Nanobody substitutions against a DinB-like protein

The target is a DinB-like domain-containing protein from Bacteroidota.

Target sequence: MKKVAKENLIQLSGMLQLISKEQYTQNSEILSGSSVGQHIRHILEFYLLLVSGSFSGIISYDKRQRDKQIEENPLIALETIDRLLKGIDTLDLGQTVKFEGDFTTDGSHDNFTASSVGRELAYCIEHSIHHQAIIKAGLIGLGLSALTDEDFGVAYSTIRYRKNQCAQ

Starting nanobody, numbered sequentially along the chain: DVQLQASGGGSVQAGGSLRLSCVASQNLDSFFLFGWYRQVPGSQRERVALIGNVNTDYAGSVEGRFTISRDNAKNSIYLQMNNLKPEDSAVYYCRALSERIYWGQGTQVTVSS

Modelled complex:
């Protein structure tokens, strides 16, 4: 699972190397008024909270800081991915943690759920793929589809299915 | 293994200029990101400037005074430092990112008032 997360982050790095700061921060109607940079920040902050939460024993994705440098600068996003590649190597996937989530609109959270670092890493991967699919749609709308390959934002089960059809 | 060799440090009076060089042992196209960082004793290394394939970025304290650049033919990354101030005194390190992080050896910059 660590290898899958690292490959996912490396795939993001490929797009980030090619996108300009202006393209990265451009708001888009397809992205509901958001930017590629905001979606990248969202992906990376979940991974960052997993790594930090593994040390404290509590993982809360609702408490992310929304670092504007990550969403405004693709080079800061690349540097952040580098930190994450190292941080993921330090994880003990079998470690138990408490997941804190507030699924209410009034903020009345009493929702600690038993989880593991491995389970939360799998969640971060799926969260990344979901936002990558949104980013891909935004890039197509900006005429920038060449910045990603066909597997960008595609679930791994779908990639395996496609490979099996090509082998036939 | 990748080697980064930083040079060009020295002593200069405030308002002066220096140009730091970082020579990589591989083609620069093998890397995602280059940067210059600096460190004073007792502090963490701080980011000074970054350069990728299409973008550059600068710390607010050096913007407008420092320029990062690259020369792929010479496998080199440069930091042109103009209008130097005493607070720019530090050990400067170049960094390259690919699948791994590579650091150059530090080069000392000393700015006297």
């Amino acid at each position: 699972m660590k290898k899958v997360a690292k490959e996912n982050l490396i795939q993001l790095s490929g797009m980030l190397q090619l996108i300009s700061k202006e393209q990265y921060t451009q708001n888009s109607e397809i992205l509901s008024g958001s930017s590629v940079g905001q979606h990248i920040r969202h992906i990376l902050e979940f991974y960052l909270l997993l790594v930090s939460g593994s040390f404290s024993g509590i993982i809360s994705y609702d408490k992310r800081q929304r670092d504007k440098q990550i969403e405004e600068n693709p080079l800061i996003a690349l540097e952040t991915i580098d930190r994450l590649l190292k941080g993921i190597d330090t994880l003990d996937l079998g470690q138990t943690v408490k997941f804190e989530g507030d699924f209410t609109t009034d903020g009345s959270h009493d929702n600690f759920t038993a989880s593991s670092v491995g389970r939360e890493l799998a969640y971060c991967i799926e969260h990344s793929i979901h936002h990558q699919a949104i980013i891909k749609a935004g890039l197509i709308g900006l005429g920038l589809s060449a910045l990603t390959d066909e597997d960008f934002g595609v679930a791994y089960s779908t990639i395996r299915y496609r490979k099996n059809q090509c082998a036939q | 293994d990748v080697q980064l060799q930083a040079s060009g440090g020295g002593s200069v009076q405030a308002g002066g200029s220096l140009r730091l060089s970082c020579v990589a042992s591989q083609n620069l196209d093998s890397f995602f990101l280059f940067g210059w960082y600096r460190q004073v004793p007792g502090s963490q290394r701080e980011r000074v400037a970054l350069i990728g394939n299409v973008n550059t970025d600068y710390a607010g304290s050096v913007e407008g005074r420092f320029t990062i650049s690259r020369d792929n033919a010479k496998n080199s990354i440069y930091l042109q430092m103009n209008n130097l101030k005493p607070e720019d005194s530090a050990v400067y390190y170049c960094r390259a990112l690919s699948e791994r992080i590579y650091w150059g050896q530090g080069t000392q910059v000393t700015v006297s008032s």

All structures and binding outcomes here are computed predictions, with no affinity measurements behind them.

Round 1. Q: Binder residues I51 and N53, in CDR2, only graze the target's L75 and Q17, respectively. What does I51L+N53R do? A: Predicted affinity is higher, making this the best design so far. R53 hydrogen-bonds to target Q17, and nearby V54 now rests on target L18. Since L51 makes no lasting contact, arginine's longer reach is the likelier explanation, though the substitutions are not tested separately.

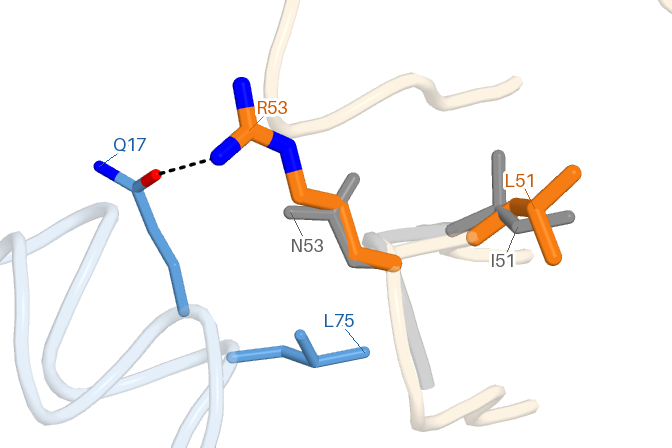
N53R and I51L near target Q17 and L75, with old side chains gray, new ones orange and target residues blue. These views use one predicted model apiece and draw its polar contacts as dashes; only those that persist from model to model count as bonds in the text.

Round 2. Q: The binder's F32 lies against target Q17 and L78, R53 bonds to Q17, and L97 sits on D82. How does F32L+R53F+L97R compare? A: It is predicted to bind worse and is dropped. R97 gains a hydrogen bond to target S13 and a salt bridge with D82, but L32 and F53 hardly reach Q17. Losing the aromatic packing and the Q17 bond may outweigh those gains.

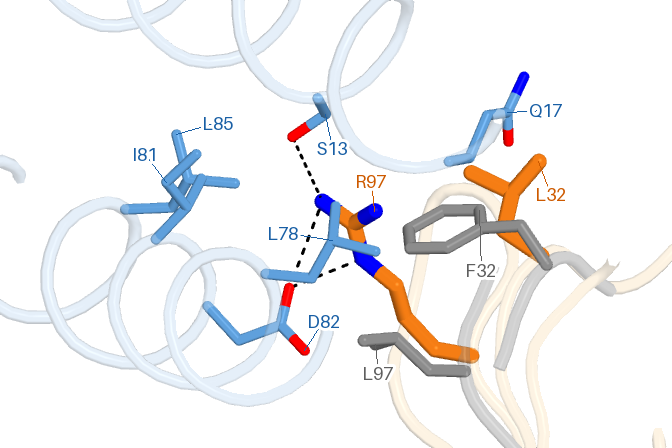
L97R and F32L with target S13, Q17, L78 and D82.

Round 3. Q: Alongside those contacts from F32 and R53, the binder's L33 leans on target L75. What comes of F32W+L33I+R53K? A: Predicted affinity rises, and this becomes the best design so far. W32 spreads across target S13, Q17, L78, I81 and D82, I33 touches L75 and L78, and K53 keeps the Q17 hydrogen bond. The larger ring plausibly covers this partly hydrophobic helical surface more fully.

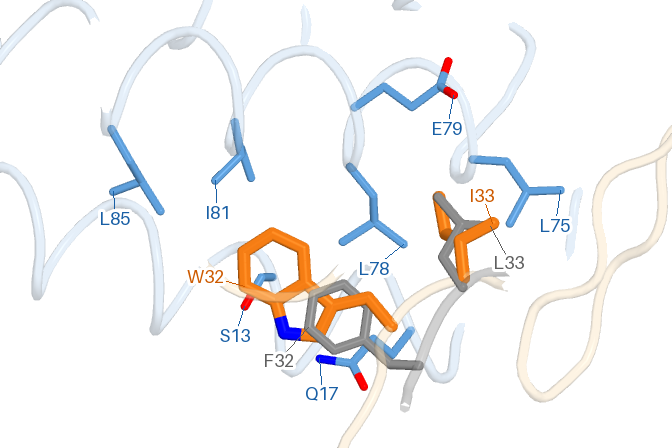
F32W and L33I with target S13, Q17, L75, L78 and I81.

Round 4. Q: Binder L50 contacts target L75, N55 hydrogen-bonds to the backbone of target I19 and K21, and L97 rests on target E79 and D82. What about L50K+N55D+L97F? A: Predicted affinity is far lower, and the variant is discarded. No reliable binding pose emerges, so there are no contacts to interpret. Placing a charged lysine against hydrophobic L75 is one possible cost.

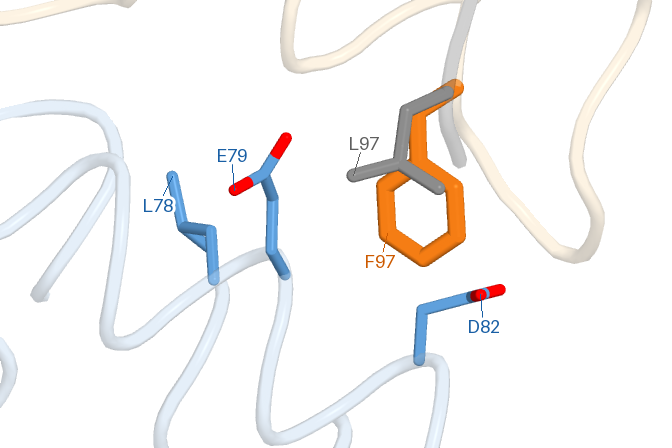
L97F laid onto the earlier design's pose, beside target L78, E79 and D82.

Round 5. Q: With binder W32 spanning the target from S13 to D82, and L97 on E79 and D82, what follows from W32F+L97M? A: The pair is predicted to bind far worse, so the round 3 design stays. F32 holds only target Q17, while M97 meets L78 and D82. The shrunken footprint suggests that tryptophan's size matters, although methionine may share the blame.

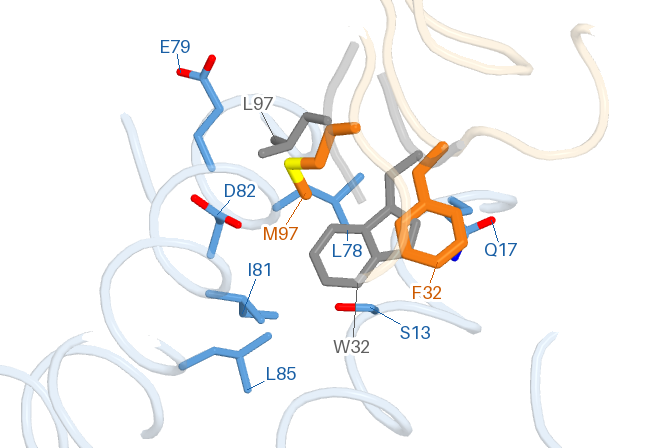
W32F and L97M with target S13, Q17, L78, I81 and D82.

Round 6. Q: The binder's T56 makes a backbone hydrogen bond to target K21, D57 forms a salt bridge with that lysine, and S98 skims D82. How does T56F+D57S+S98R fare? A: Predicted affinity falls sharply, and nothing is kept. S57 hydrogen-bonds to target N73, F56 just brushes L75, and R98 finds no stable partner. Both links to K21 disappear with little in exchange, which probably contributes.

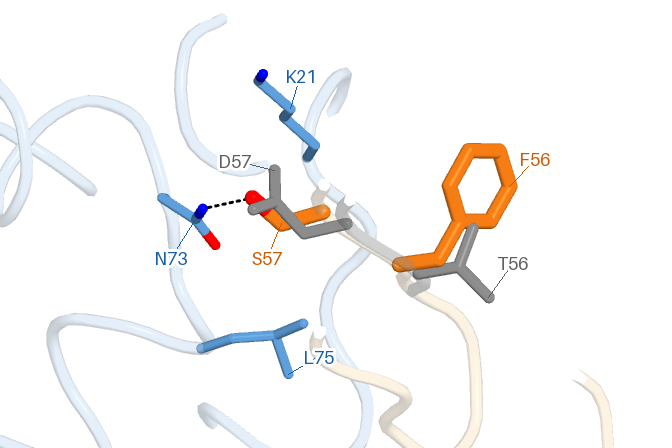
D57S and T56F with target K21, N73 and L75.

Round 7. Q: Binder I33 sits against target L75 and L78, while R100 is only marginally in touch with D82. What is the effect of I33L+R100G? A: Predicted affinity is about the same, so the best design so far stands. L33 covers the same two leucines, and the binder's R47 regains a contact with target I76. R100 seems dispensable, as its peripheral position would suggest.

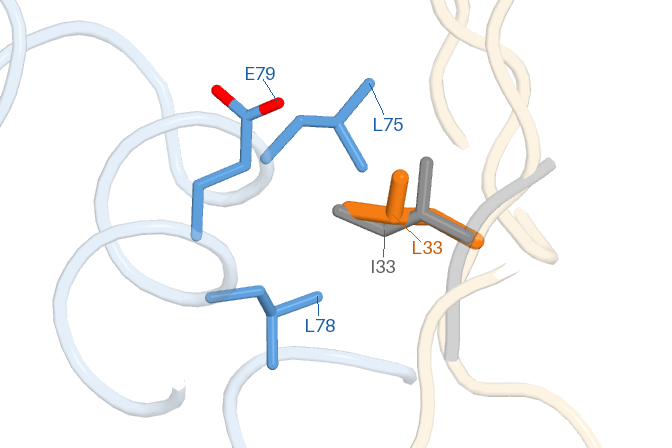
I33L with target L75, L78 and E79.

Round 8. Q: Binder I33 still contacts target L75 and L78, and I101 presses on D82. What happens with I33L+I101A? A: This version is predicted to bind better and becomes the best design so far. A101 scarcely meets the target, but the binder's R95 recovers a salt bridge with target D82, despite lying near positively charged K86. Because I33L also appeared in the neutral round 7, alanine is the likelier contributor, perhaps by making room around D82.

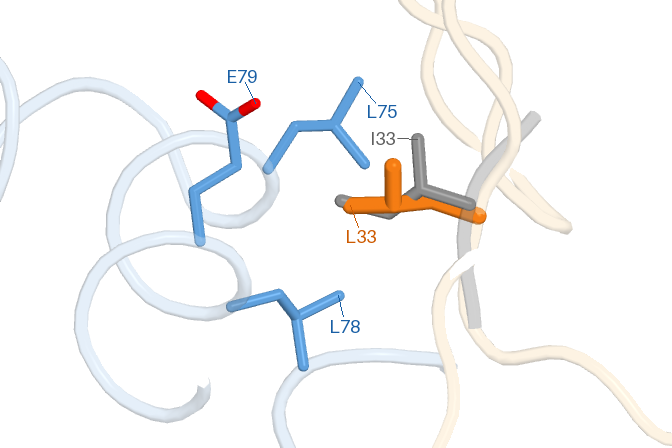
I33L beside target L75, L78 and E79.

Round 9. Q: Binder L33 lies on target L75 and L78, N55 bonds to the target backbone at I19 and K21, and D57 pairs with target K21 and N73. Where does L33M+N55D+D57W land? A: Predicted affinity is essentially unchanged, and the variant is not adopted. D55 keeps the K21 backbone bond, W57 lies against target N73 and I76, and M33 adds E79. New packing may offset the lost polar bonds. N55D is evidently tolerable in this combination.

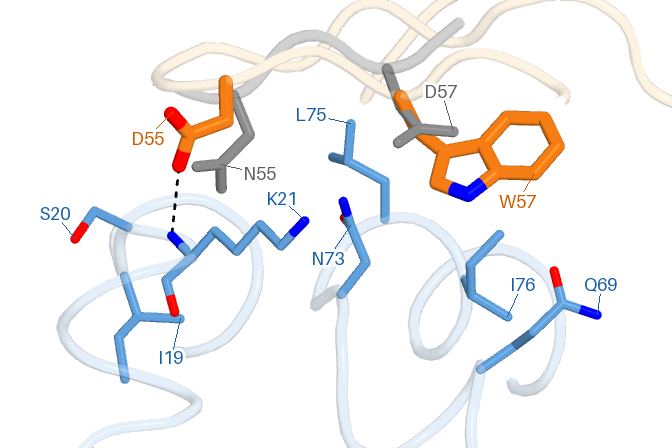
N55D and D57W with target I19, K21, N73 and I76.

Round 10. Q: The binder's L50 touches target L75 and E79, G52 grazes L75, and D57 engages K21 and N73. What does L50V+G52L+D57Y bring? A: Much lower predicted affinity rules it out. L52 reaches target L75 and L78, and Y57 lies along K21, N73 and L75 without the former polar bonds. Meanwhile, V50 loses E79, and binder L33 and N55 lose L75. Added bulk at 52 may displace its neighbours.

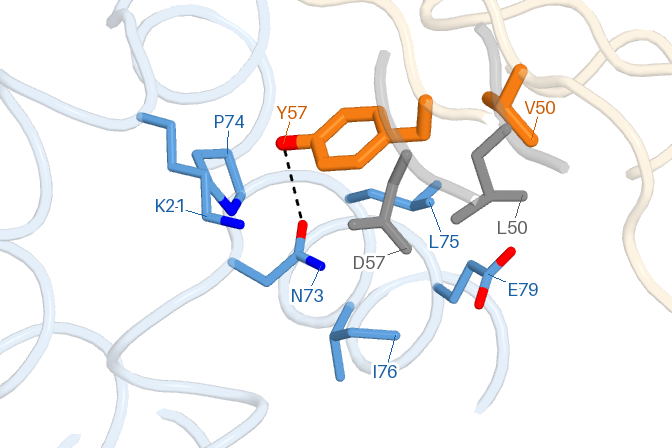
D57Y and L50V with target K21, N73, L75 and E79.

Round 11. Q: In CDR3, binder R100 skims target D82, and A101 skims D82 and K86. How does R100Y+A101Q perform? A: It is predicted to bind about equally well, so the round 8 design remains. Y100 stays peripheral, Q101 settles against target K86, and binder R95 no longer sits close to that like charge. This charged edge appears to accept a flexible polar side chain at 101.

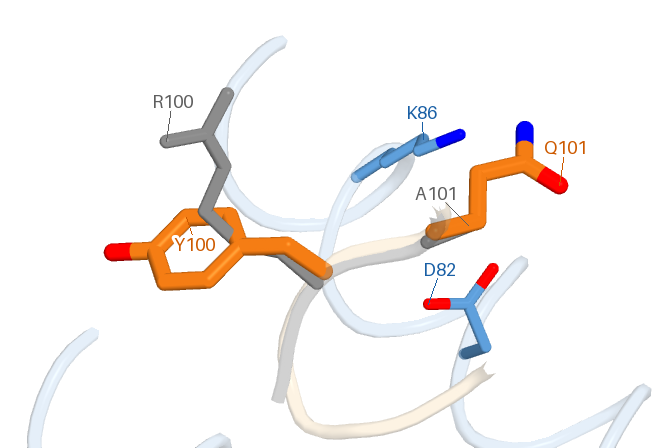
A101Q and R100Y with target D82 and K86.

Round 12. Q: Binder W32 covers target S13, Q17, L78 and I81, D57 bonds to K21 and N73, and R95 forms salt bridges with E79 and D82. What about W32F+D57P+R95L? A: Predicted affinity is far lower, and the variant is set aside. The model yields no trustworthy pose. Shrinking the ring, removing both charges and constraining the backbone with proline could each contribute.

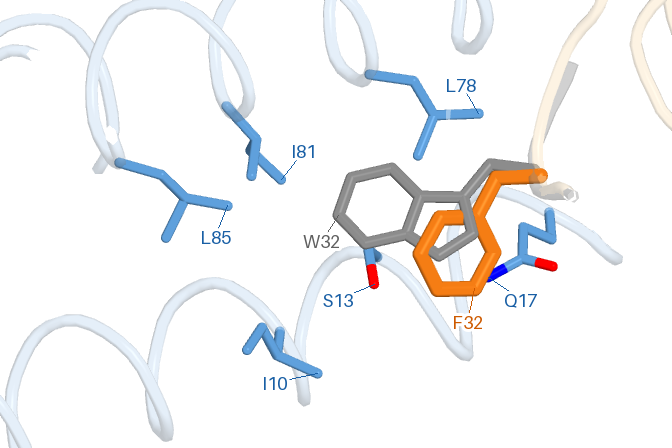
W32F laid onto the earlier design's pose, with target S13, Q17, L78 and I81.

Round 13. Q: Binder L33 rests on target L75 and L78, while A101 hardly reaches D82 and K86. What results from L33I+A101W? A: The design is predicted to bind much worse and is not kept. W101 presses against target D82 and K86, while I33 loses L75 and binder L50 loses E79. Isoleucine at 33 was tolerated earlier, so a bulky ring crowding the charged edge is the stronger suspect.

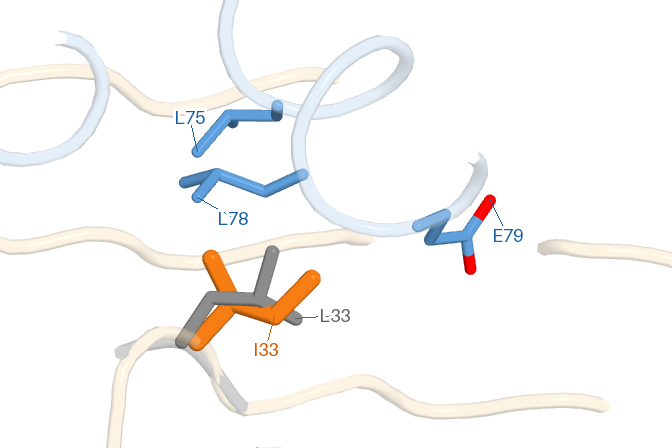
L33I with target L75, L78 and E79.

Round 14. Q: The binder's N55 bonds to the target's I19 and K21 backbone, D57 pairs with target K21 and N73, and R95 bridges target E79 and D82. How does N55Y+D57K+R95K do? A: Predicted affinity drops steeply, leaving the best design so far in place. No dependable pose is found, so any explanation is tentative. K57 could repel target K21, and lysine at 95 may bridge two acids less readily than arginine.

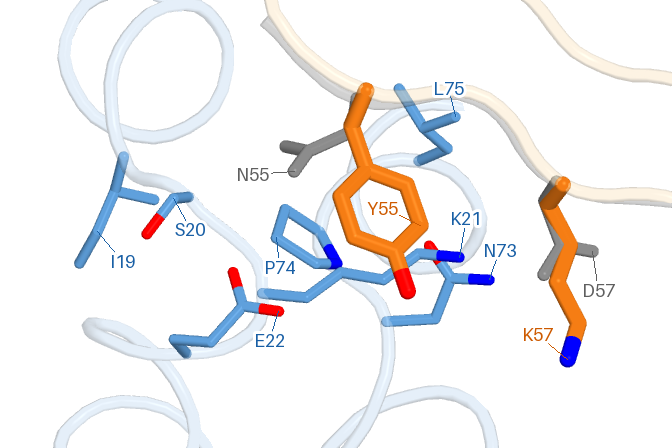
N55Y and D57K laid onto the earlier design's pose, with target I19, S20, K21 and N73.

Round 15. Q: Binder R100 and A101 both sit at the fringe of target D82, with A101 also near K86. What does R100S+A101I change? A: It is predicted to bind worse and is dropped. S100 stays marginal, I101 lies against target D82 and K86, and binder T56 loses its bond to target K21. Together with rounds 8 and 13, this suggests that hydrophobic bulk at 101 suits these charged neighbours poorly.

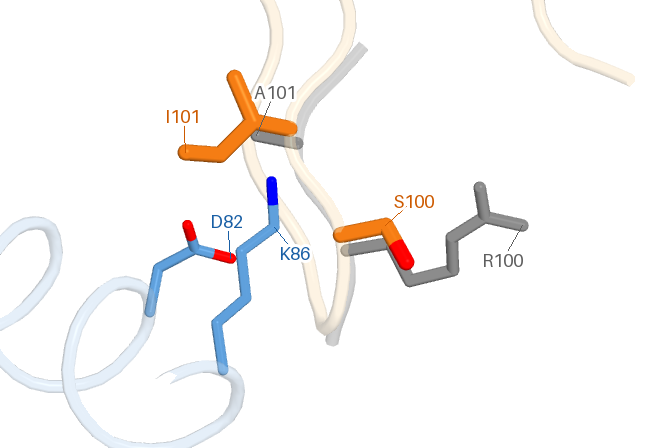
A101I and R100S with target D82 and K86.

Round 16. Q: Binder F31 brushes target Q17, K53 hydrogen-bonds to it, and T56 makes a backbone bond to K21. What is the outcome of F31S+K53N+T56Y? A: Predicted affinity is much lower, so none is retained. Y56 preserves its bond and S31 gains a backbone bond to target Q17, but N53 falls short of bonding there. Binder W32 also loses target S13, Q17 and L78, perhaps because F31 helped position it.

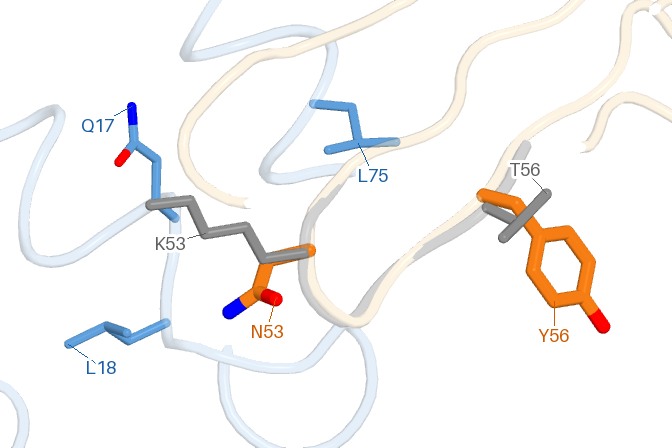
T56Y and K53N with target Q17, L18 and L75.

Round 17. Q: Binder L33 meets target L75 and L78, and G52 lightly touches L75. How does L33F+G52A turn out? A: It is predicted to bind far worse and is discarded. F33 adds target E79 and A52 stays marginal, but binder L50 loses E79 and K53 loses Q17 entirely. Extra volume near target L75 may push CDR2 out of position, echoing round 10.

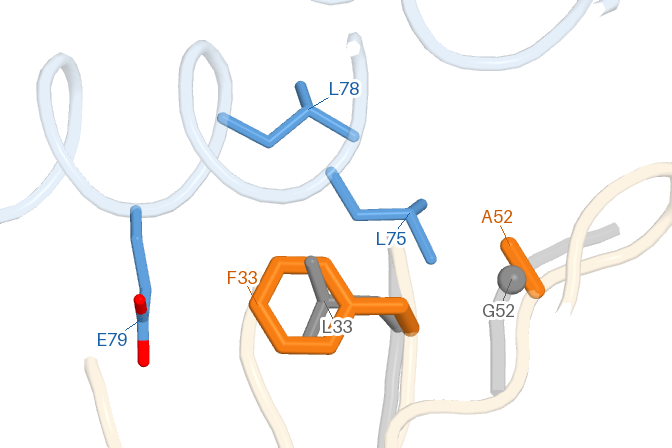
L33F and G52A with target L75, L78 and E79.

The best design overall comes from round 8. It carries F32W+I51L+N53K+I101A relative to the start, has a confidently modelled interface and is predicted to bind far better than the starting nanobody.

Final sequence: DVQLQASGGGSVQAGGSLRLSCVASQNLDSFWLFGWYRQVPGSQRERVALLGKVNTDYAGSVEGRFTISRDNAKNSIYLQMNNLKPEDSAVYYCRALSERAYWGQGTQVTVSS

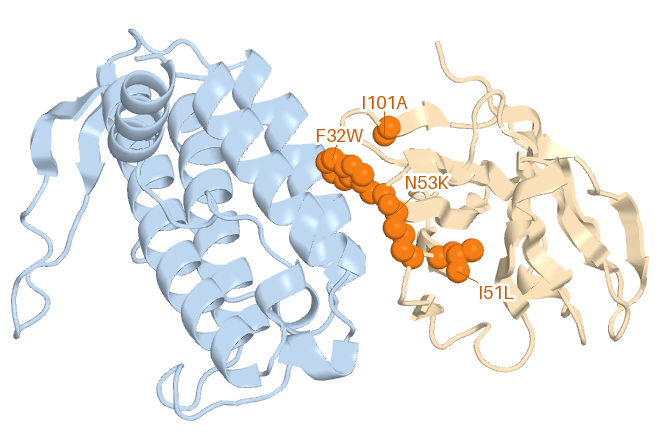
The final complex, with the target pale blue, the binder pale orange and side chains that differ from the start as orange spheres.

What does this target want from a binder? The predictions favor tryptophan at binder position 32, covering target S13, Q17, L78 and I81, and aliphatic side chains at 33 and 50 against target L75. At 53 they favor a long hydrogen-bond donor, lysine or arginine, that reaches target Q17.

Polar contacts surround this core. The binder's N55, T56 and D57 hold the target around K21 and N73, although aspartate at 55 with tryptophan at 57 is tolerated in one combination. The target's acidic E79 is met by the binder's Y37, R47 and R95, with R95 also bridging to target D82. Binder position 100 appears permissive, while 101 does best with alanine or glutamine.

The predictions disfavor smaller residues at 32, added bulk at 52, aromatics at 56, large hydrophobic groups at 101 and replacements for R95. Each warning comes from substitutions made in combination, so these are patterns rather than isolated effects.